The target was an HTH iclR-type domain-containing protein.

Target sequence: MPNVTAKERMKRSAVIELILGACIELDKLGESRDLHVVLMAIRLGNYQKRPMDVTALAAASGLPRTTVIRHIKALEELGRIKVVNTGRRHIPILIGTDRPLVKGFYRRLEQLVISAAANLSKVDSSQVDTKRNEMLIRRPSSPRVRGRQLRE

Starting minibinder sequence: LKEQIESAFENVLESITPESDYPRGAVFRVLLNAFDAAKAAGETELHKKVVQAYRDFRRGFLEFYEEDPEPEDLKLYLVVKRLLLKAKDFIFG

Backbone model:
């Protein structure tokens, strides 16, 4: 609270908006956030051609190993992954290809990252002024505000 | 338990309307909740049906997107509703 400059508050706001936006996108997928985090860790290992075992997935996800094992079992039973046994290691592998639904999800996340980077760059390269203070008070434009007004 | 799960499917089906911005992932949630509930209750036959219904729903949903990658909202809502009805009928029918 003390010692936080206006510039630092603006930077923290950009990062917080990114994180909250990402949480909203994860919730749209409908499964638990932990299960989606495990899926993303498995996908990361697949994309990098370094598939992760359970221990590496726990480290990458920040989840307890027992939680990761429970989610892997559920995902395997539901047909989302298969587990390959390579000696002592159990390696989850994604079943299927990138689908338009997954592509749209990552495309929206990429836009959130781009927006946050632009906001951070503006703050680092500029002084705080009246125009920027007004932007911090005013909500960012959203093309889908109507969708957010629906209550569940 | 079976009645509770069926009620949850009916509630989700009623919430899918042309006026709603129903998140696509929320439909998977009713199936995953049924999966968790049937497994926790030890209802082996119900659990097997839910697993198969989930797989069939996901397959149909992904096949639809391969044919129409940017569907109109009305078309998407109708396909999702039809697939969820099919899953419900398979599990309870």
């Amino acid at each position: 609270m003390p010692n936080v400059t206006a510039k630092e508050r603006m930077k923290r706001s950009a990062v917080i908006e990114l994180i909250l936006g990402a949480c909203i996108e994860l919730d749209k997928l409908g499964e638990s956030r932990d299960l989606h985090v495990v899926l993303m860790a498995i996908r990361l290992g697949n994309y990098q051609k370094r598939p992760m075992d359970v221990t590496a997935l726990a480290a990458a996800s920040g989840l307890p190993r027992t939680t990761v094992i429970r989610h892997i079992k559920a995902l395997e039973e539901l047909g989302r992954i298969k587990v390959v046994n390579t000696g002592r290691r159990h390696i989850p592998i994604l079943i299927g290809t990138d689908r338009p639904l997954v592509k749209g999800f990552y495309r929206r996340l990429e836009q959130l990252v781009i927006s946050a980077a632009a906001n951070l760059s503006k703050v680092d390269s500029s002084q705080v002024d009246t125009k920027r203070n007004e932007m911090l008070i005013r909500r960012p434009s959203s093309p889908r505000v109507r969708g957010r007004q629906l209550r569940e | 338990l079976k009645e509770q799960i069926e009620s949850a499917f009916e509630n989700v089906l009623e919430s899918i309307t042309p006026e709603s911005d129903y998140p696509r992932g929320a439909v998977f949630r009713v199936l995953l909740n049924a999966f968790d509930a049937a497994k926790a209750a030890g209802e082996t036959e119900l659990h097997k049906k839910v697993v198969q219904a989930y797989r069939d729903f996901r397959r149909g949903f992904l096949e639809f997107y391969e044919e129409d990658p940017e569907p109109e909202d009305l078309k998407l809502y109708l396909v999702v509703k039809r697939l969820l009805l099919k899953a419900k009928d398979f599990i309870f029918g």

All structures and binding effects described here were predicted by computation, and none was measured experimentally.

## Design 1: position 35

Asparagine in place of Phe35, in the binder's second helix, gave a large predicted loss against the starting design. The phenylalanine ring had rested against Ala74, Glu77 and Leu78 on a target helix, and the variant could not be placed reliably. A small polar amide was probably a poor cover for this partly nonpolar patch.

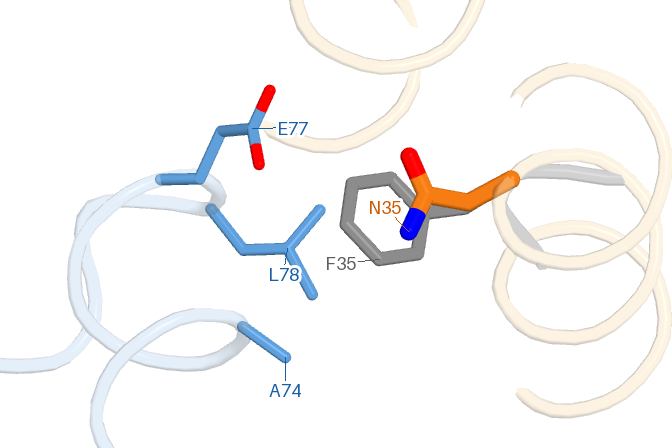
Asparagine (orange) in place of Phe35 (gray), overlaid on the earlier pose, with target Ala74, Glu77 and Leu78 in blue. Here and below, any dashes link polar atoms that lie close in one sampled model; the text follows the consensus of the predictions, so the two can differ.

## Design 2: position 35

Isoleucine in place of Phe35 was computed to be strongly unfavorable. No dependable binding arrangement emerged, although the side chain remained hydrophobic. This suggested that target Ala74, Glu77 and Leu78 needed the reach or flat face of the ring as well as its nonpolar character.

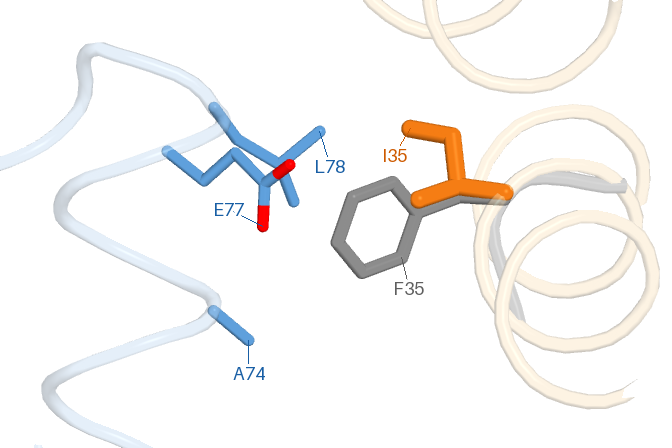
Isoleucine in place of Phe35, overlaid on the earlier pose beside target Ala74, Glu77 and Leu78.

## Design 3: position 47

With valine in place of His47, in the binder's third helix, predicted binding was greatly reduced. The histidine had only grazed target Glu77, yet the variant's position on the target became uncertain. So slight a contact did not explain the size of the loss.

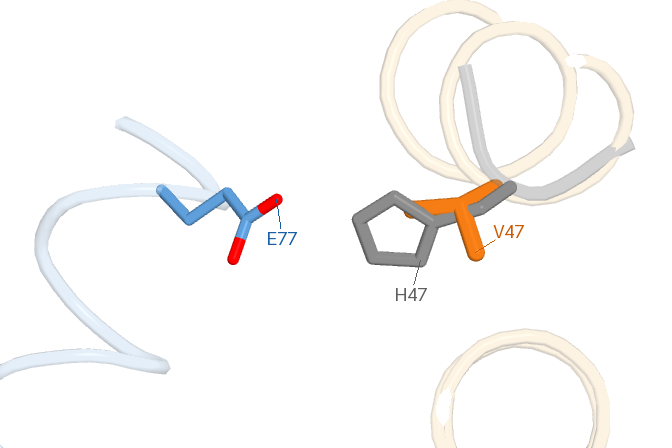
Valine in place of His47, superimposed on the earlier pose near target Glu77.

## Design 4: position 62

Asparagine in place of Leu62, in the third helix, left predicted binding essentially unchanged. Leucine had leaned on target Arg99, whereas asparagine made no lasting contact. The binder shifted and its Phe28 met target Leu101, which may have compensated. The mutation was not kept.

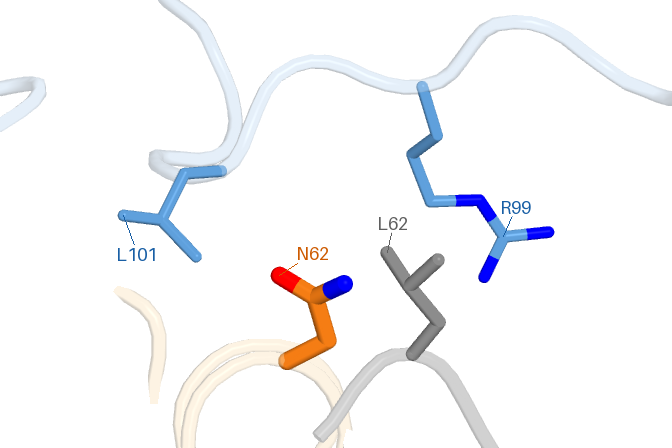
Asparagine in place of Leu62, with target Arg99 and Leu101.

## Design 5: position 51

Tyrosine in place of Val51, in the third helix, was predicted to be very harmful. Valine had lain just within reach of target Glu77, and with tyrosine the complex could not be modelled with confidence. There may have been too little room for a bulky ring.

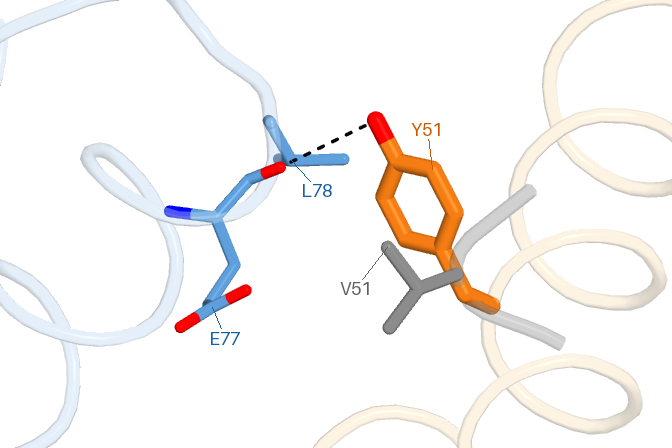
Tyrosine in place of Val51, with target Glu77 and Leu78.

## Design 6: position 24

Glutamate in place of Arg24, in the second helix, produced a predicted gain, and this variant became the working design. Arginine had brushed target Lys28, while glutamate had no steady partner. Elsewhere, binder Tyr22 settled against target Lys28 and Arg108, and binder Phe28 against target Leu101. Reversing the charge near these basic target residues plausibly eased repulsion and let the neighboring side chains approach.

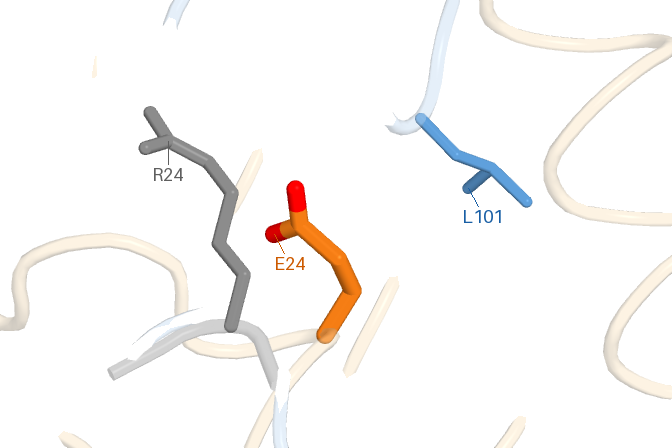
Glutamate in place of Arg24, with target Leu101.

## Design 7: position 54

With arginine in place of Tyr54, in the third helix, the modelled interface deteriorated sharply. Tyrosine had lain against target Leu78 and Arg80 and hydrogen-bonded to the latter; the variant found no convincing placement. The mutation removed a ring suited to leucine and probably brought a positive charge close to another.

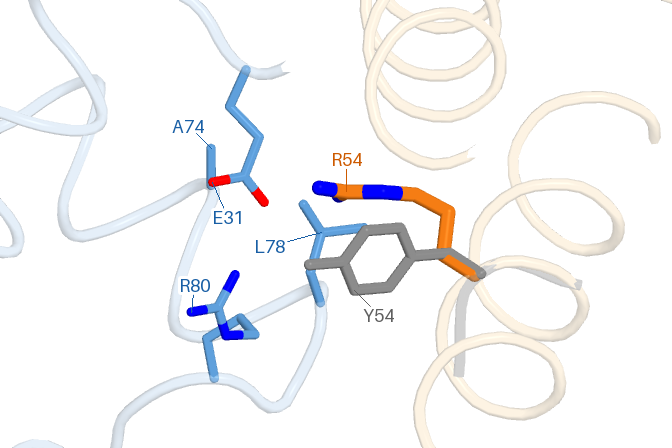
Arginine in place of Tyr54, overlaid on the earlier pose with target Glu31, Ala74, Leu78 and Arg80.

## Design 8: position 22

Glutamate in place of Tyr22, in a binder loop, was predicted to be harmless but offered no clear advantage. Tyrosine had touched target Lys28 and Arg108, with a hydrogen bond to Arg108. Glutamate formed a salt bridge with that arginine instead, apparently an even trade of packing for charge attraction. The working design kept tyrosine.

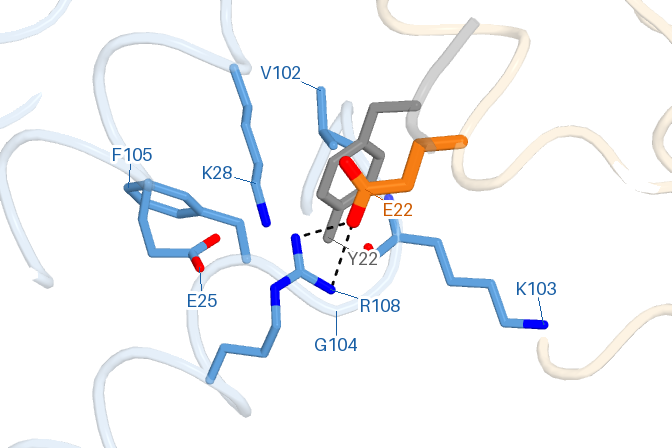
Glutamate in place of Tyr22, among target residues including Lys28, Val102 and Arg108.

## Design 9: position 58

Valine in place of Arg58, in the third helix, brought a large predicted loss. The arginine had packed against target Arg80 and Leu101, despite sharing a positive charge with Arg80. Valine removed that charge but left the binding geometry unresolved, so the long side chain's packing seemed to outweigh any repulsion.

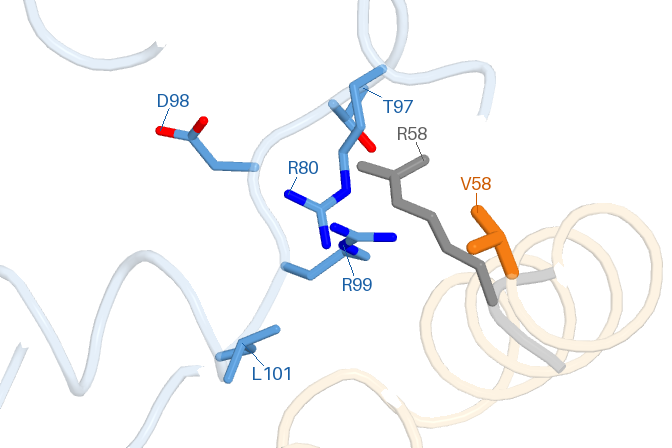
Valine in place of Arg58, with target Arg80, Thr97, Asp98, Arg99 and Leu101.

## Design 10: position 55

Tyrosine in place of Arg55, in the third helix, was computed to be highly unfavorable. Arginine had hydrogen-bonded to the backbone of target Glu77 and rested on Leu78, and no trustworthy complex emerged without it. A stiff ring probably could not reach that backbone as the flexible arginine had.

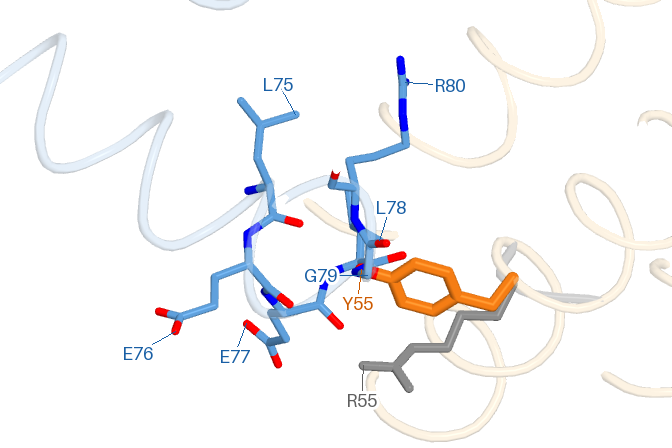
Tyrosine in place of Arg55, laid onto the earlier pose beside target Leu75 through Arg80.

## Design 11: position 35

Alanine in place of Phe35 greatly reduced predicted binding. With only a methyl group left to cover target Ala74, Glu77 and Leu78, the binder had no well-defined placement. Together with asparagine and isoleucine, this result pointed to a need for a large aromatic surface.

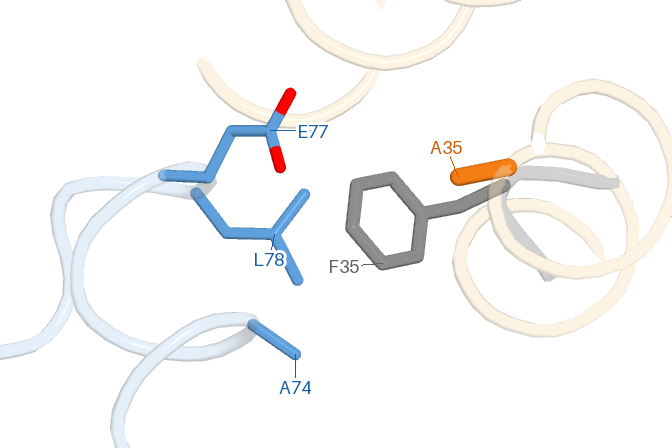
Alanine in place of Phe35, superimposed on the earlier pose with target Ala74, Glu77 and Leu78.

## Design 12: position 47

Tyrosine in place of His47 was predicted to be harmful. In the working design, histidine both touched and hydrogen-bonded to target Glu77, and tyrosine kept only the hydrogen bond. Binder Val51 also lost its contact with Glu77, and binder Arg29 its salt bridge to target Asp27. The larger ring may have disturbed how the binder sat.

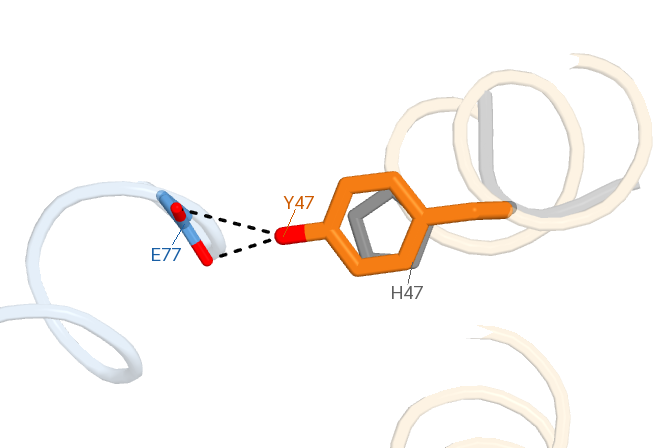
Tyrosine in place of His47, with target Glu77.

## Design 13: position 51

Arginine in place of Val51 led to a predicted loss. Like valine, it lay against target Glu77, but the opposite charges formed no salt bridge. The binder also lost the Arg29 salt bridge to target Asp27, the Phe35 contact with target Ala74 and the His47 hydrogen bond to target Glu77. As with tyrosine here, added bulk was a plausible cause.

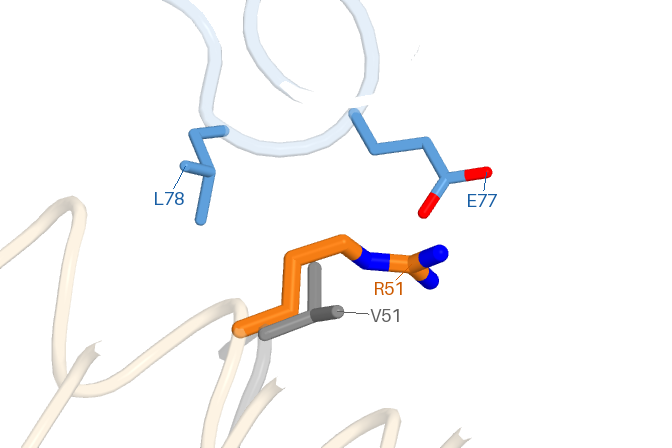
Arginine in place of Val51, with target Glu77 and Leu78.

## Design 14: position 61

With leucine in place of Phe61, in the third helix, the modelled interface improved greatly, and the mutation joined Glu24 in the working design. Both side chains contacted target Leu101, while binder Glu70 gained packing against target Lys103. The smaller leucine may have let the binder fit this target loop more closely, though the contacts only partly explained so large a gain.

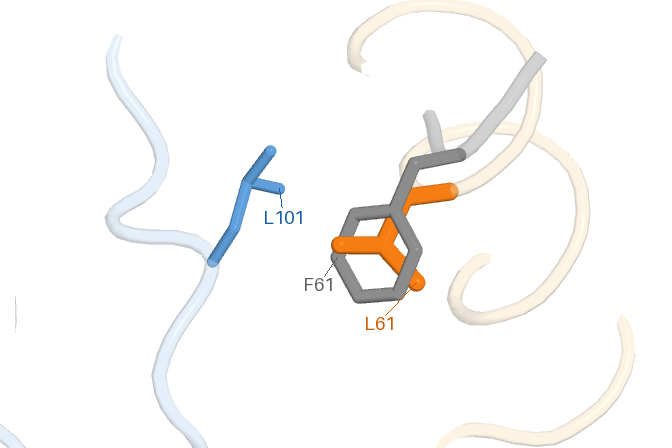
Leucine in place of Phe61, with target Leu101.

## Design 15: position 65

Histidine in place of Tyr65, in the third helix, was computed to be about neutral and was not carried forward. Tyrosine had rested on target Lys103, whereas histidine only skimmed Arg99 and Leu101. Binder Glu70 lost its packing and salt bridge with target Lys103, and binder Tyr22 its hydrogen bond to target Arg108. A new salt bridge from binder Arg58 to target Asp98 may have offset these losses.

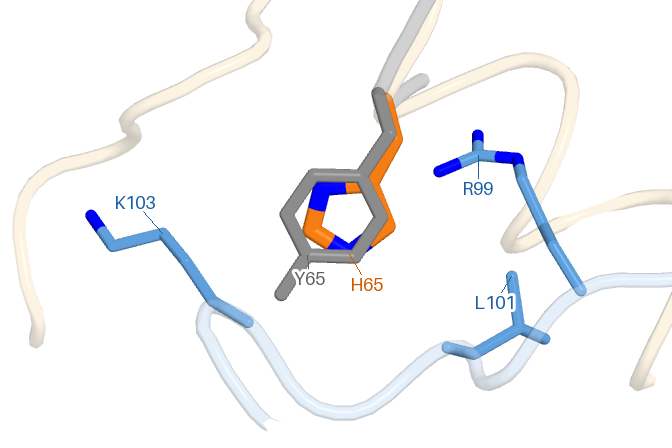
Histidine in place of Tyr65, with target Arg99, Leu101 and Lys103.

## Design 16: position 29

Glutamine in place of Arg29, in the second helix, caused a large predicted loss. Glutamine preserved the contact with target Gly30 but lacked arginine's salt bridge to Asp27 and its hydrogen bond to that residue's backbone. Binder Tyr22 exchanged target Val102 for Leu29, and binder Glu70 stopped packing against target Lys103. New contacts from binder Leu62 and Tyr65 to target Pro100 apparently could not replace the charged anchor.

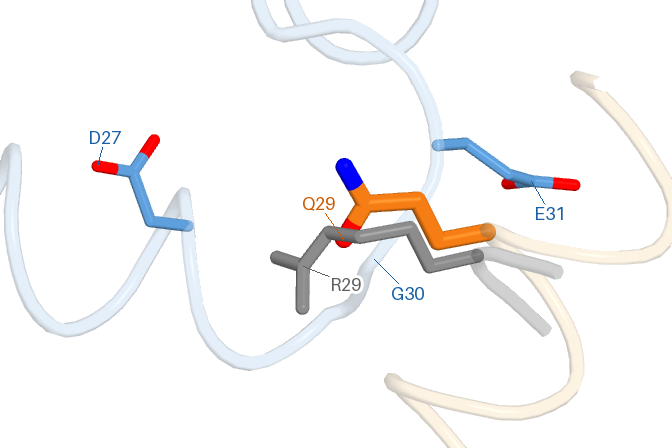
Glutamine in place of Arg29, with target Asp27, Gly30 and Glu31.

## Design 17: position 28

Threonine in place of Phe28, in the second helix, was predicted to be helpful and entered the working design. Phenylalanine had contacted target Leu101; threonine sat against target Gly30, and binder Glu24 now reached Leu101 and Val102. Target Lys103 gave up its packing and salt bridge with binder Glu70 but gained a hydrogen bond to the backbone of binder Pro71. Removing the ring probably made room for this rearrangement.

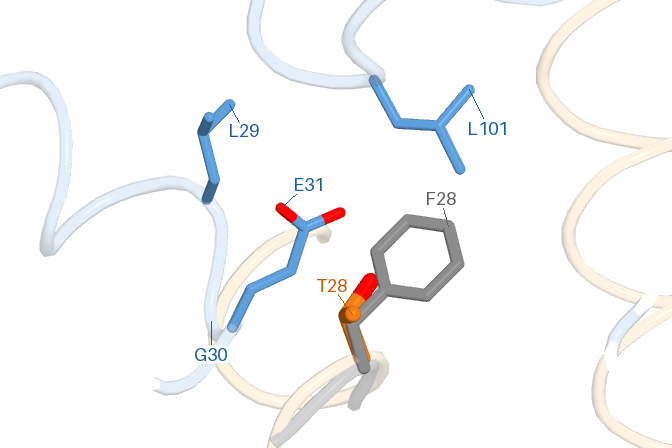
Threonine in place of Phe28, with target Leu29, Gly30, Glu31 and Leu101.

## Design 18: position 58

With tyrosine in place of Arg58, predicted binding was much reduced. The ring lay against target Arg80 and Arg99 but lacked arginine's contact with Leu101 and its hydrogen bond to the Arg99 backbone. Target Lys103 also lost its packing with binder Pro71 and its salt bridge with binder Asp73. Since neither valine nor tyrosine could substitute, arginine's combination of reach, flexibility and hydrogen bonding was probably what mattered.

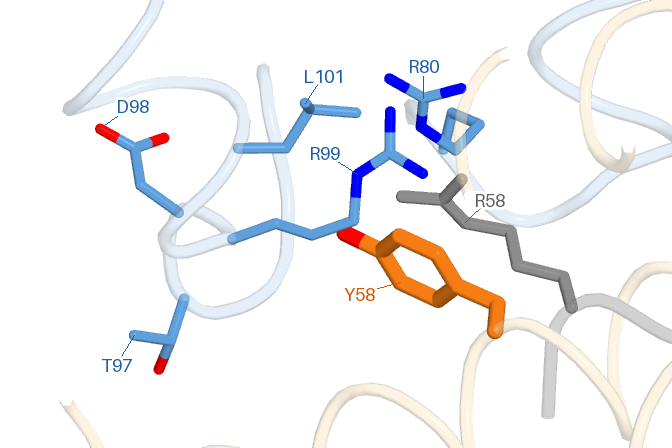
Tyrosine in place of Arg58, with target Arg80, Thr97, Asp98, Arg99 and Leu101.

## What the predictions favored

Design 17 was the best overall, carrying glutamate in place of Arg24, threonine in place of Phe28 and leucine in place of Phe61, for a large predicted gain over the start.

Final sequence: LKEQIESAFENVLESITPESDYPEGAVTRVLLNAFDAAKAAGETELHKKVVQAYRDFRRGLLEFYEEDPEPEDLKLYLVVKRLLLKAKDFIFG

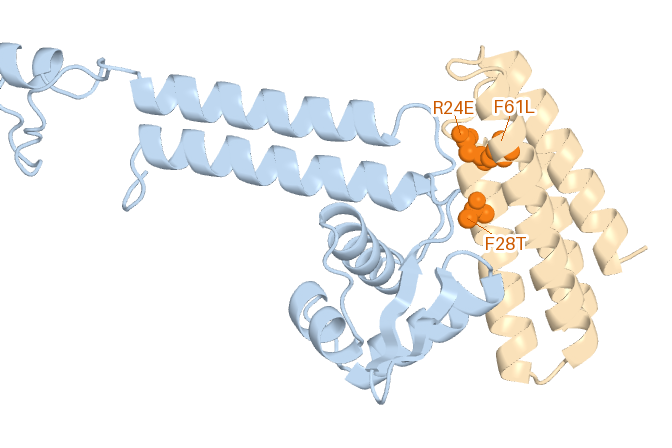
The whole final complex, with the target in pale blue, the binder in pale orange and the side chains that differ from the start as orange spheres.

The predictions favored aromatic side chains at binder positions 35 and 54, covering the target surface around Ala74, Glu77, Leu78 and Arg80, with Tyr54 adding a hydrogen bond. They also favored arginine at binder positions 29, 55 and 58. Each reached the target backbone, at Asp27, Glu77 and Arg99 respectively, and Arg29 also paired with the charge of Asp27. Every replacement tried at these five positions gave a large predicted loss.

Near target Leu101, the modelled interface improved with less bulk: leucine at binder position 61 and threonine at 28 both outperformed phenylalanine. Glutamate was preferred to arginine at binder position 24, near the target's basic residues. Binder positions 22, 62 and 65 each tolerated the one polar substitution tried.

The predictions argued against enlarging binder Val51 or replacing His47, even though both looked peripheral at first, and against removing Arg58 merely because a like charge lay nearby. They favored a binder that kept its aromatic and arginine anchors and offered compact side chains near the target's Leu101 loop.